User: The target is an Ig-like domain-containing protein from Pseudomonas, and this sequence may be just one domain of it: MNPHAACLALLALTLPFLCEPVQASTWQICQMELRIVEVLKQPYPQLQAQVVKVRSKSASVECPAQGSLLTFTPETPDYQATLPRRQWPGKGQSVRVDYRYLDGVCKGDGNSYACRIKHYPLMGR

The starting design is an 80-residue minibinder: MKERSNRVAVDDNEGNPSLQILVYEDGELISVEAIPVKDLKKYKIEIEGDYVVFTSKKSKFRVPLEAFNEVARELVEQFL

Predicted complex (target, then binder):
């Protein structure tokens, strides 16, 4: 008692499986709480922090591990500029960073290669 | 009309820091050029007007000076 309707159902099931979405380059975001442990000077000024908490929307997002040390240059919330040095958090302070990365293609001296672009916008706290 | 802007930053690619030149269009990142810091000596780097000009055997390009953040500017100044 399953005539043409069964055939149509089978075709519908296969069509969704054949149309896998292509993962376009999109920002992957890790919401982090950090505690600043040091200000580094070499090779250029950076913050070193311990990762206290990490949250992401998906297990596939590659976030720094909780408890690990992270070295970064803090940025404005829109990540379009380095945070002015007078506004950098000090040793012992806790901050929120919405770490984000994008996997893309970089060019250098006539060559192309896969690369990851990273931003460390300091959101507050 | 589409708006493009450049941002120049320094990032540590797993122990290989590089100067990254990011091009945004309408707030979306559309291209990146990366020069490992160890390779900056391969470029002739000059300031010409409001631009920083990079010249190598393979390429020549320019980036607005205003696109450089403070860290990136300090780095490039070592090679002028």

Where does it sit on the target?

Expert: Every structure and binding verdict here comes from computation, not from experiment. The modelled site combines target strands, carrying C106, K107, Y113, I117, K118 and H119, with target loops, carrying W27, Y44, Y79, Q80, T82 and D109. The binder meets it mainly through three strands, the third of which pairs with the backbone of target K107. Residues not marked as the target's belong to the binder, and each round is compared with the parent sequence, meaning the best design so far.

User: A34, on strand 3, touches target C106, and its backbone hydrogen-bonds to target K107 and Y113. Is A34S a help, a hindrance, or neither?

Expert: Neither, really, by prediction, so the parent sequence stays. Serine keeps the contacts with target C106 and K107 but loses the bond to target Y113. Elsewhere, P17 meets target Y44 and E33 bonds to the backbone of target D109, while D11 leaves target K118. These changes may cancel out.

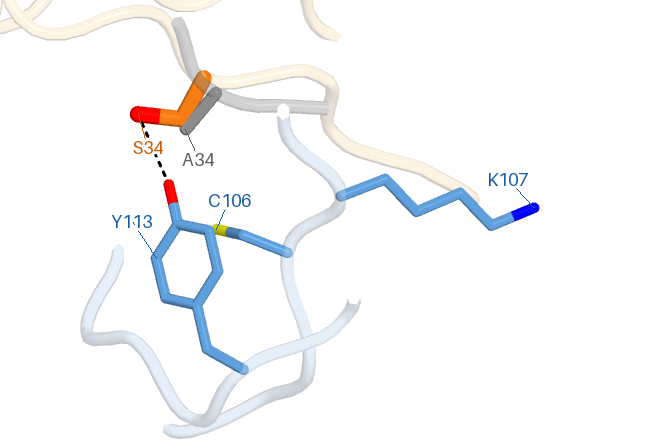
A34S beside target C106, K107 and Y113, with the old side chain gray, the new one orange and target residues blue. In every panel, a dashed line is a polar contact in that particular model; the discussion ignores those that don't recur across predictions.

User: D12 on strand 1 grazes target K118, and Q20 on strand 2 grazes target R116 and I117. How would you describe the impact of D12A with Q20I?

Expert: Negative, most likely: no dependable binding arrangement is predicted. Those polar side chains may matter more than their light contacts suggest, but neither swap can be singled out.

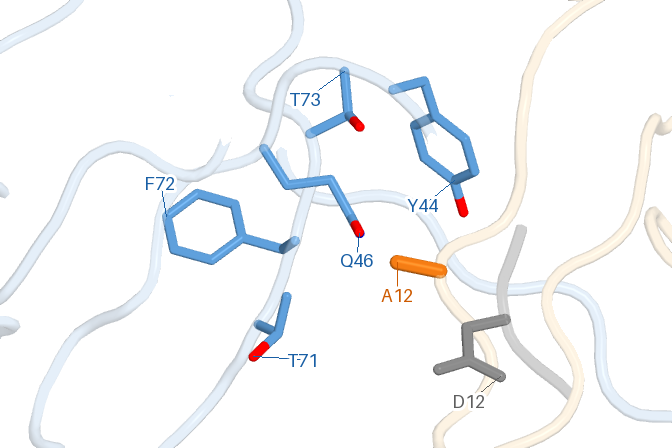
D12A, shown with target Y44, Q46 and T73.

User: D11 on strand 1 rests against target K118, and P17 on strand 2 brushes target Y44. Rate D11W with P17F.

Expert: Harmful, according to the prediction, which cannot place the variant with confidence. Losing a negative charge beside a lysine could hurt, as could crowding from two large rings.

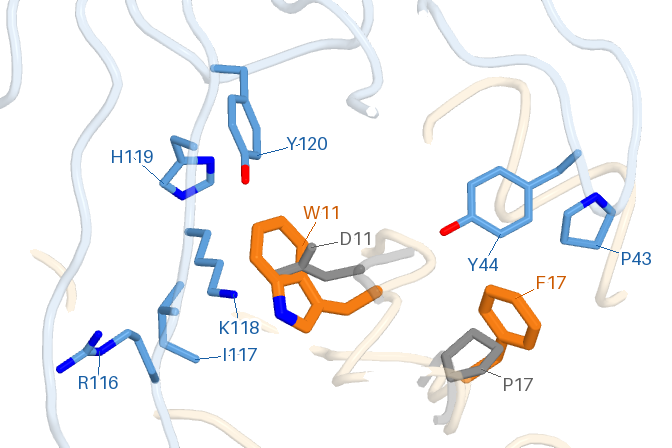
D11W and P17F, with target residues including Y44, R116 and K118.

User: V32 on strand 3 nestles against target C106 and I117 and pairs backbones with target K107. Assuming V32E were built, would it beat the parent sequence?

Expert: Probably not; it is expected to fall short. No convincing complex emerges, plausibly because burying a carboxylate against these nonpolar residues is costly.

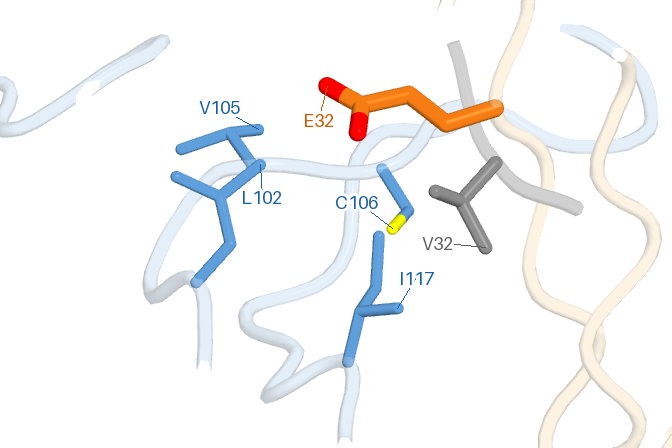
V32E among target L102, V105, C106 and I117.

User: Y24 on strand 2 lies against target Y79 and hydrogen-bonds to target H119, while D12 only skims target K118. What is your verdict on D12I with Y24P?

Expert: A predicted hindrance, with no trustworthy fit. Proline removes both ring and hydroxyl and lacks the backbone NH used in strand pairing. That makes it the likelier cause, although D12I may contribute.

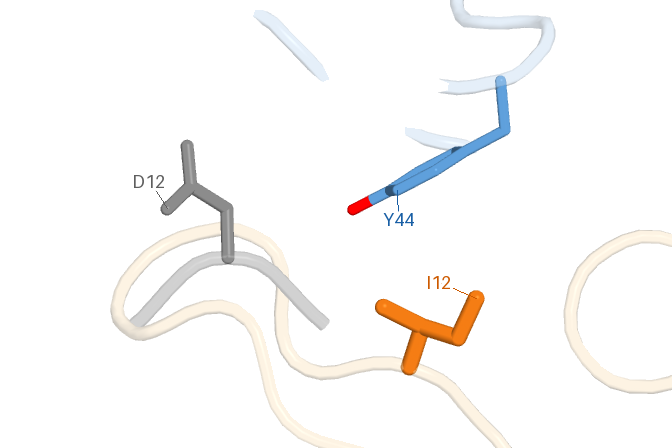
D12I near target Y44, with the variant laid onto the earlier design's pose.

User: L29 on strand 3 contacts target W27 and I117, and Y43, in a loop, just reaches target D109. What impact do L29R and Y43R have together?

Expert: Negative, most likely, as the model finds no reliable placement. Arginine might suit the aspartate near position 43, but at 29 it brings charge to a greasy patch. Their separate effects are unknown.

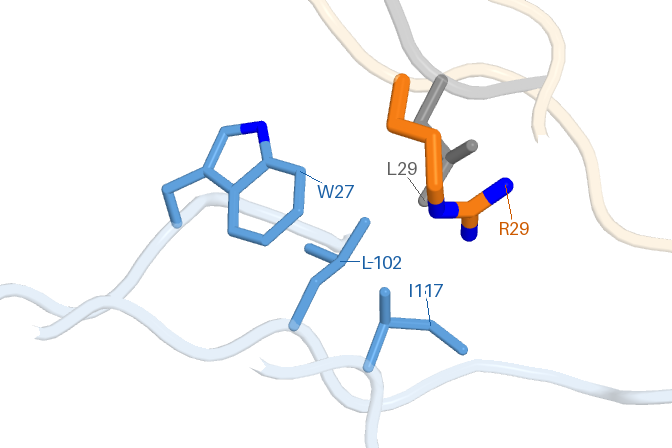
L29R near target W27, L102 and I117, with the variant overlaid on the earlier design's pose.

User: V10 on strand 1 touches target Y44, and A34 has its contacts with target C106, K107 and Y113. Rate V10F with A34W.

Expert: Neutral, as computed, so neither is kept. F10 still touches target Y44. W34 retains the backbone bonds and spreads over target Y113 and C115 as well as C106, while D11 loses target K118. There seems to be room for bulk, though with no net reward in this pairing.

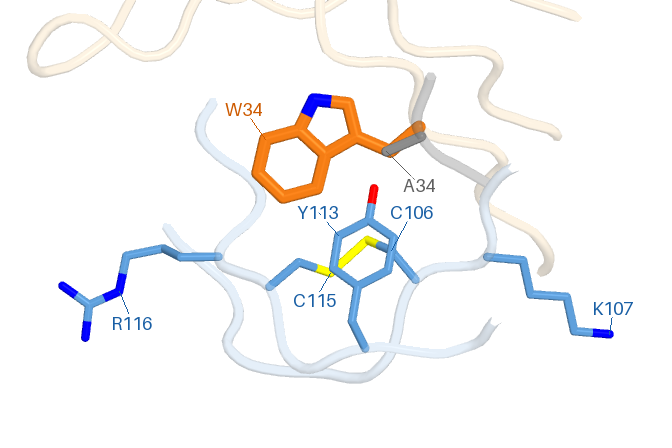
A34W beside target C106, K107, Y113 and C115.

User: Back to V32, against target C106 and I117. Would a V32Q variant outdo the parent sequence?

Expert: Probably not; it is predicted to do worse, and its position on the target becomes uncertain. Glutamine is uncharged, so charge alone cannot explain both swaps here. Each replaces a compact, nonpolar, strand-favoring residue with a longer polar one, which is the likelier problem.

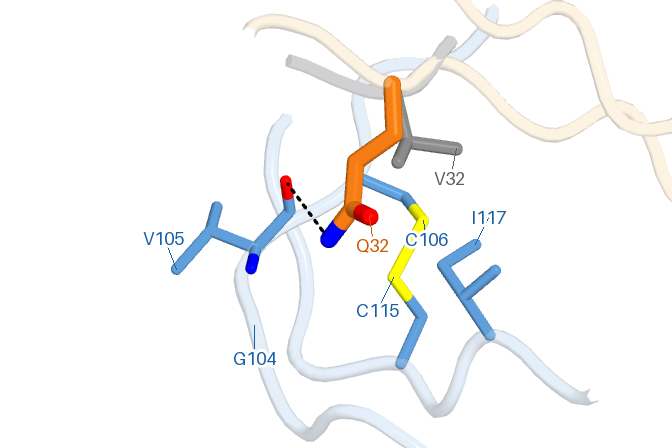
V32Q with target V105, C106, C115 and I117.

User: E33 on strand 3 leans on target K107. Does E33I help, hinder, or do neither?

Expert: It hinders, in the prediction, leaving no well-defined complex. Isoleucine suits strands, so the loss more likely reflects removing a negative charge next to the target's lysine.

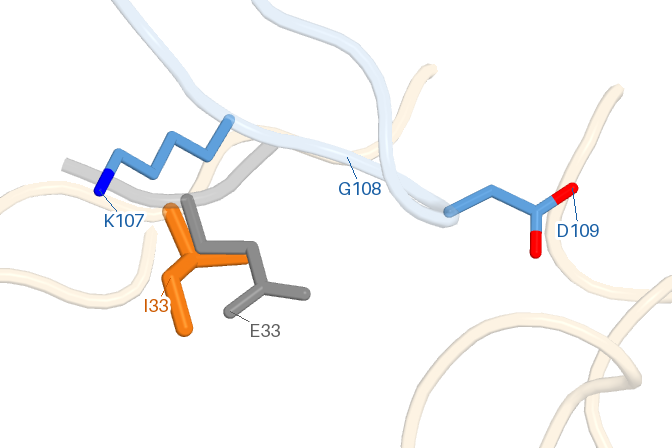
E33I beside target K107, G108 and D109.

User: K58, in a loop, touches target D109. How would you describe the impact of K58R?

Expert: Negligible, the model suggests, and lysine stays. Arginine touches the same aspartate, so either long, positive side chain seems to serve.

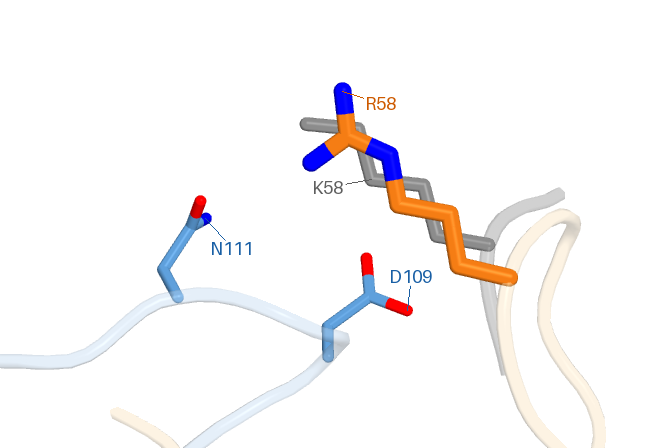
K58R near target D109 and N111.

User: V71 on helix 2 sits against target Y44 and T73. How do you rate V71M?

Expert: Most likely neutral for predicted binding, so it is not adopted. Methionine finds no lasting contact. R7 gains a salt bridge to target E75 and trades its bond to the backbone of target Q80 for one to that of target Y79. Meanwhile V10 leaves target Y44, and V32 loses its pairing with target K107. The gains may offset the losses.

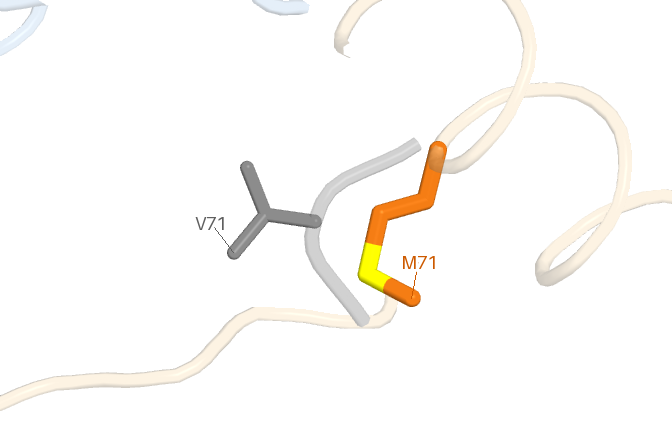
V71M, with the old binder laid onto the new pose and no target residue close enough to draw.

User: Y24 has its ring on target Y79 and its hydrogen bond to target H119. If Y24E were built, would it beat the parent sequence?

Expert: Probably not; it falls short in the model, without a credible docking arrangement. This swap stands alone, so it points to the tyrosine itself. Glutamate can accept hydrogen bonds but presumably cannot replace the aromatic packing.

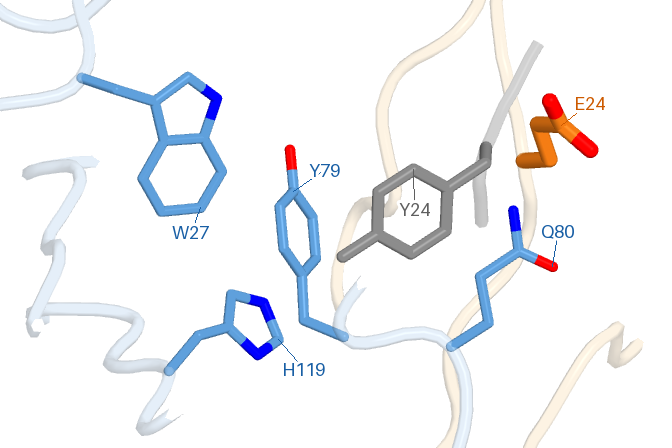
Y24E among target W27, Y79, Q80 and H119.

User: L22 on strand 2 touches target I117, and A34 meets target C106, K107 and Y113. Your verdict on L22A with A34L?

Expert: A help, by prediction, and the pair enters the parent sequence. A22 has no steady contact, while L34 keeps target C106 and the backbone pairing with target K107, though not the bond to target Y113. P17 gains target Y44, and R7 loses its bond to the backbone of target Q80. Moving bulk from 22 to 34 may seat the sheet better, but the contacts give no clear explanation, and neither swap earns the credit alone.

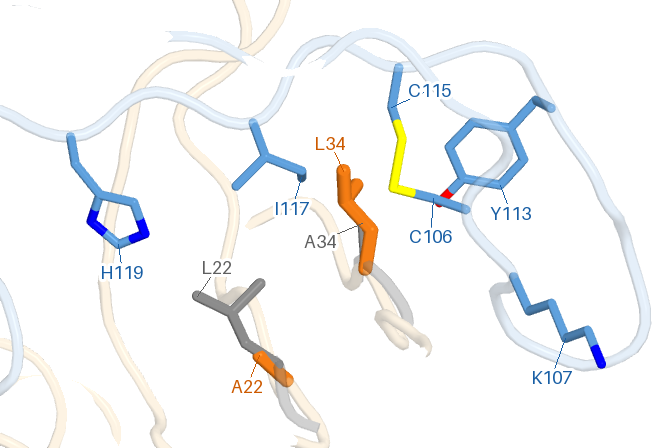
A34L and L22A, with target residues including C106, K107, Y113 and I117.

User: R7 on strand 1 lies against target Q80 and hydrogen-bonds to it. What is the impact of R7V?

Expert: Positive, most likely, and by a large predicted margin, so it is carried forward. The binder shifts, and the backbone of V7 bonds to target T82. R4 now touches target Q80, and N6 bonds to target E75 and the backbone of target Y79. V10 and V71 leave target Y44, and D12 loses a backbone bond to target K118. The benefit looks indirect: a short, strand-favoring residue may let its neighbors settle against the target's loop.

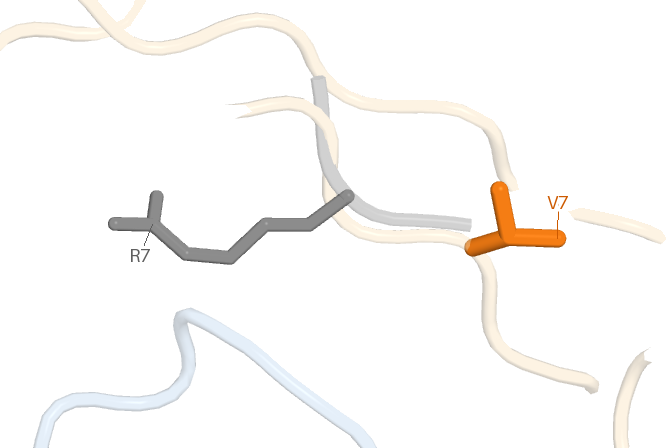
R7V, with the old binder overlaid on the new pose and no target residue near enough to draw.

User: N13, in a loop, lightly brushes target R116 and K118. Rate N13Y.

Expert: Very harmful, according to the model, which no longer places the binder reliably. Such faint contacts don't explain so large a drop. The ring may not fit, or the loop may need a backbone shape that asparagine adopts more easily.

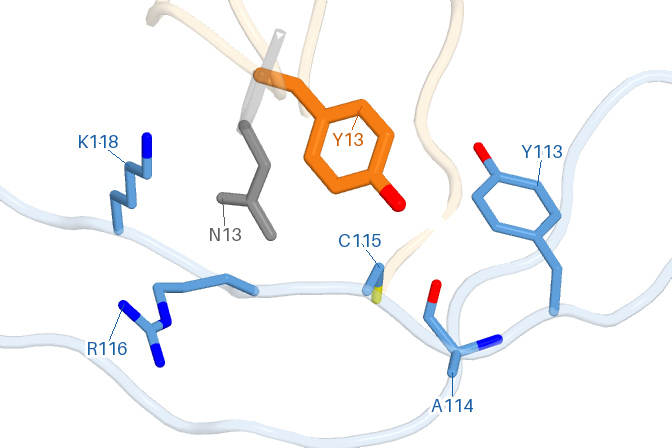
N13Y near target Y113, R116 and K118, with the variant laid onto the earlier design's pose.

User: V32 still contacts target C106, I117 and the backbone of target K107. Would V32Q, built on the current parent sequence, beat it?

Expert: Probably not; it is expected to fall far short. Again no convincing complex forms, suggesting that the need for nonpolar packing here survives the binder's shift.

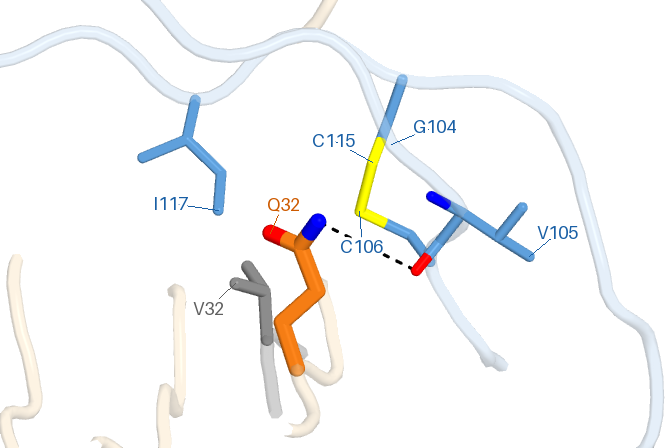
V32Q in this round, beside target V105, C106, C115 and I117.

User: A9 on strand 1 touches target Y44, and its backbone bonds to target T73. Is A9I a help, a hindrance, or neither?

Expert: A predicted help, and it joins the parent sequence. I9 stays on target Y44 without the bond to target T73, and L75 gains target P45. V8 stops packing against target E75, as does N69 against target T82, and Q78 loses its bond to the backbone of target P43. A larger nonpolar side chain may cover the tyrosine well enough to outweigh those losses.

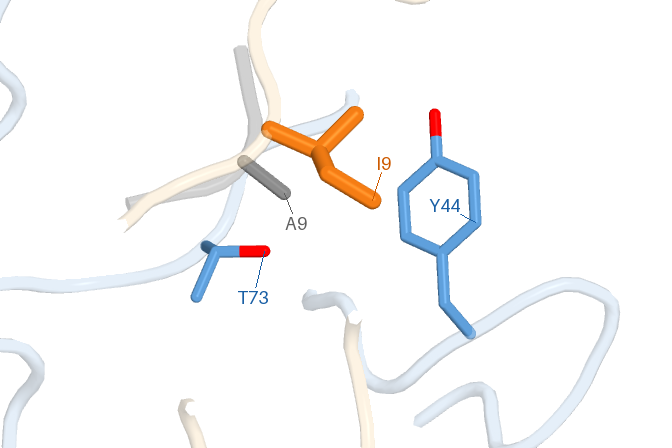
A9I beside target Y44 and T73.

User: L34 now rests against target C106 and Y113, with backbone bonds to target K107 and Y113. How would you describe the impact of L34F?

Expert: Negative, in the prediction, so leucine stays. Phenylalanine keeps the backbone bonds and target C106 but stops packing against target Y113. Farther off, R4 leaves target Q80, V8 moves from target T82 to E75, N69 trades a bond to target T82's backbone for packing, and V71 regains target Y44. Tryptophan is tolerated in the earlier pairing with V10F, so shape and context probably matter more than size alone.

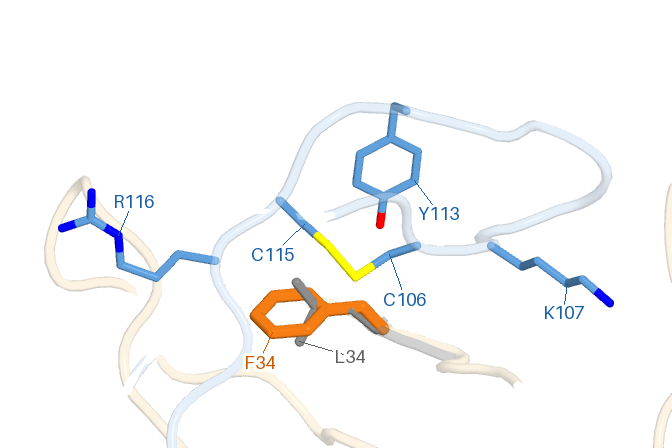
L34F with target C106, K107, Y113 and C115.

User: V8 on strand 1 contacts target T73 and T82. Rate V8T.

Expert: Neutral, as modelled, and the parent sequence is unchanged. Threonine only skims target T73, E75 and T82, while Y24 gains packing against target H119. Its valine-like branching may be enough beside these polar residues.

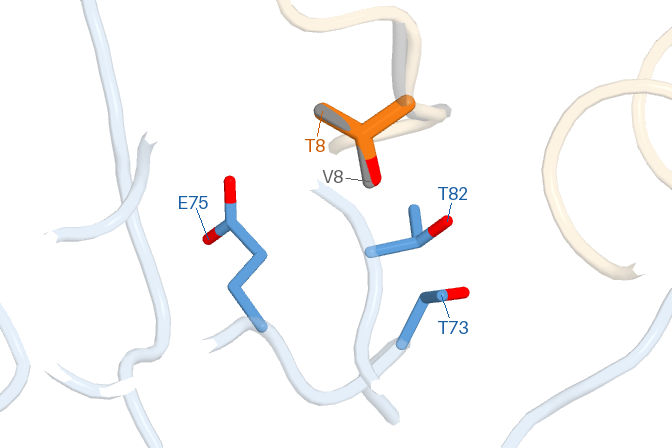
V8T near target T73, E75 and T82.

User: Which design comes out best overall?

Expert: The one carrying R7V, A9I, L22A and A34L: MKERSNVVIVDDNEGNPSLQIAVYEDGELISVELIPVKDLKKYKIEIEGDYVVFTSKKSKFRVPLEAFNEVARELVEQFL

It is predicted to bind far better than the starting design, with a confidently modelled interface.

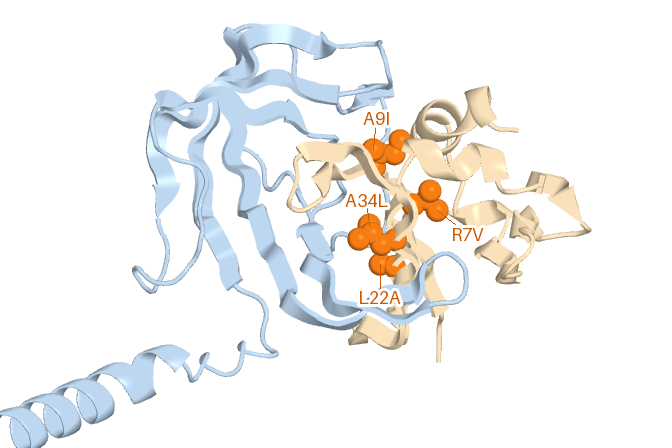
The whole final complex, with the target pale blue, the binder pale orange and side chains that differ from the start as orange spheres.

User: So what does this target want from a binder?

Expert: The predictions favor a strand paired with the backbone of target K107, carrying nonpolar V32 against target C106 and I117, acidic E33 beside target K107, and L34 against target C106 and Y113. The gain with that leucine is seen only alongside alanine at 22. They also favor aromatic Y24 among target W27, Y79 and Q80, bonded to target H119. On strand 1 they prefer isoleucine at 9 against target Y44, and valine over arginine at 7, with R4 and N6 engaging the loop around target Q80. Positions 8 and 58 tolerate similar side chains.

They disfavor long polar residues at 32, isoleucine at 33, phenylalanine in place of L34, losing the ring at 24 and tyrosine at 13. Arginine at 29 and large rings at 11 and 17 also look risky, though that evidence comes only from paired swaps.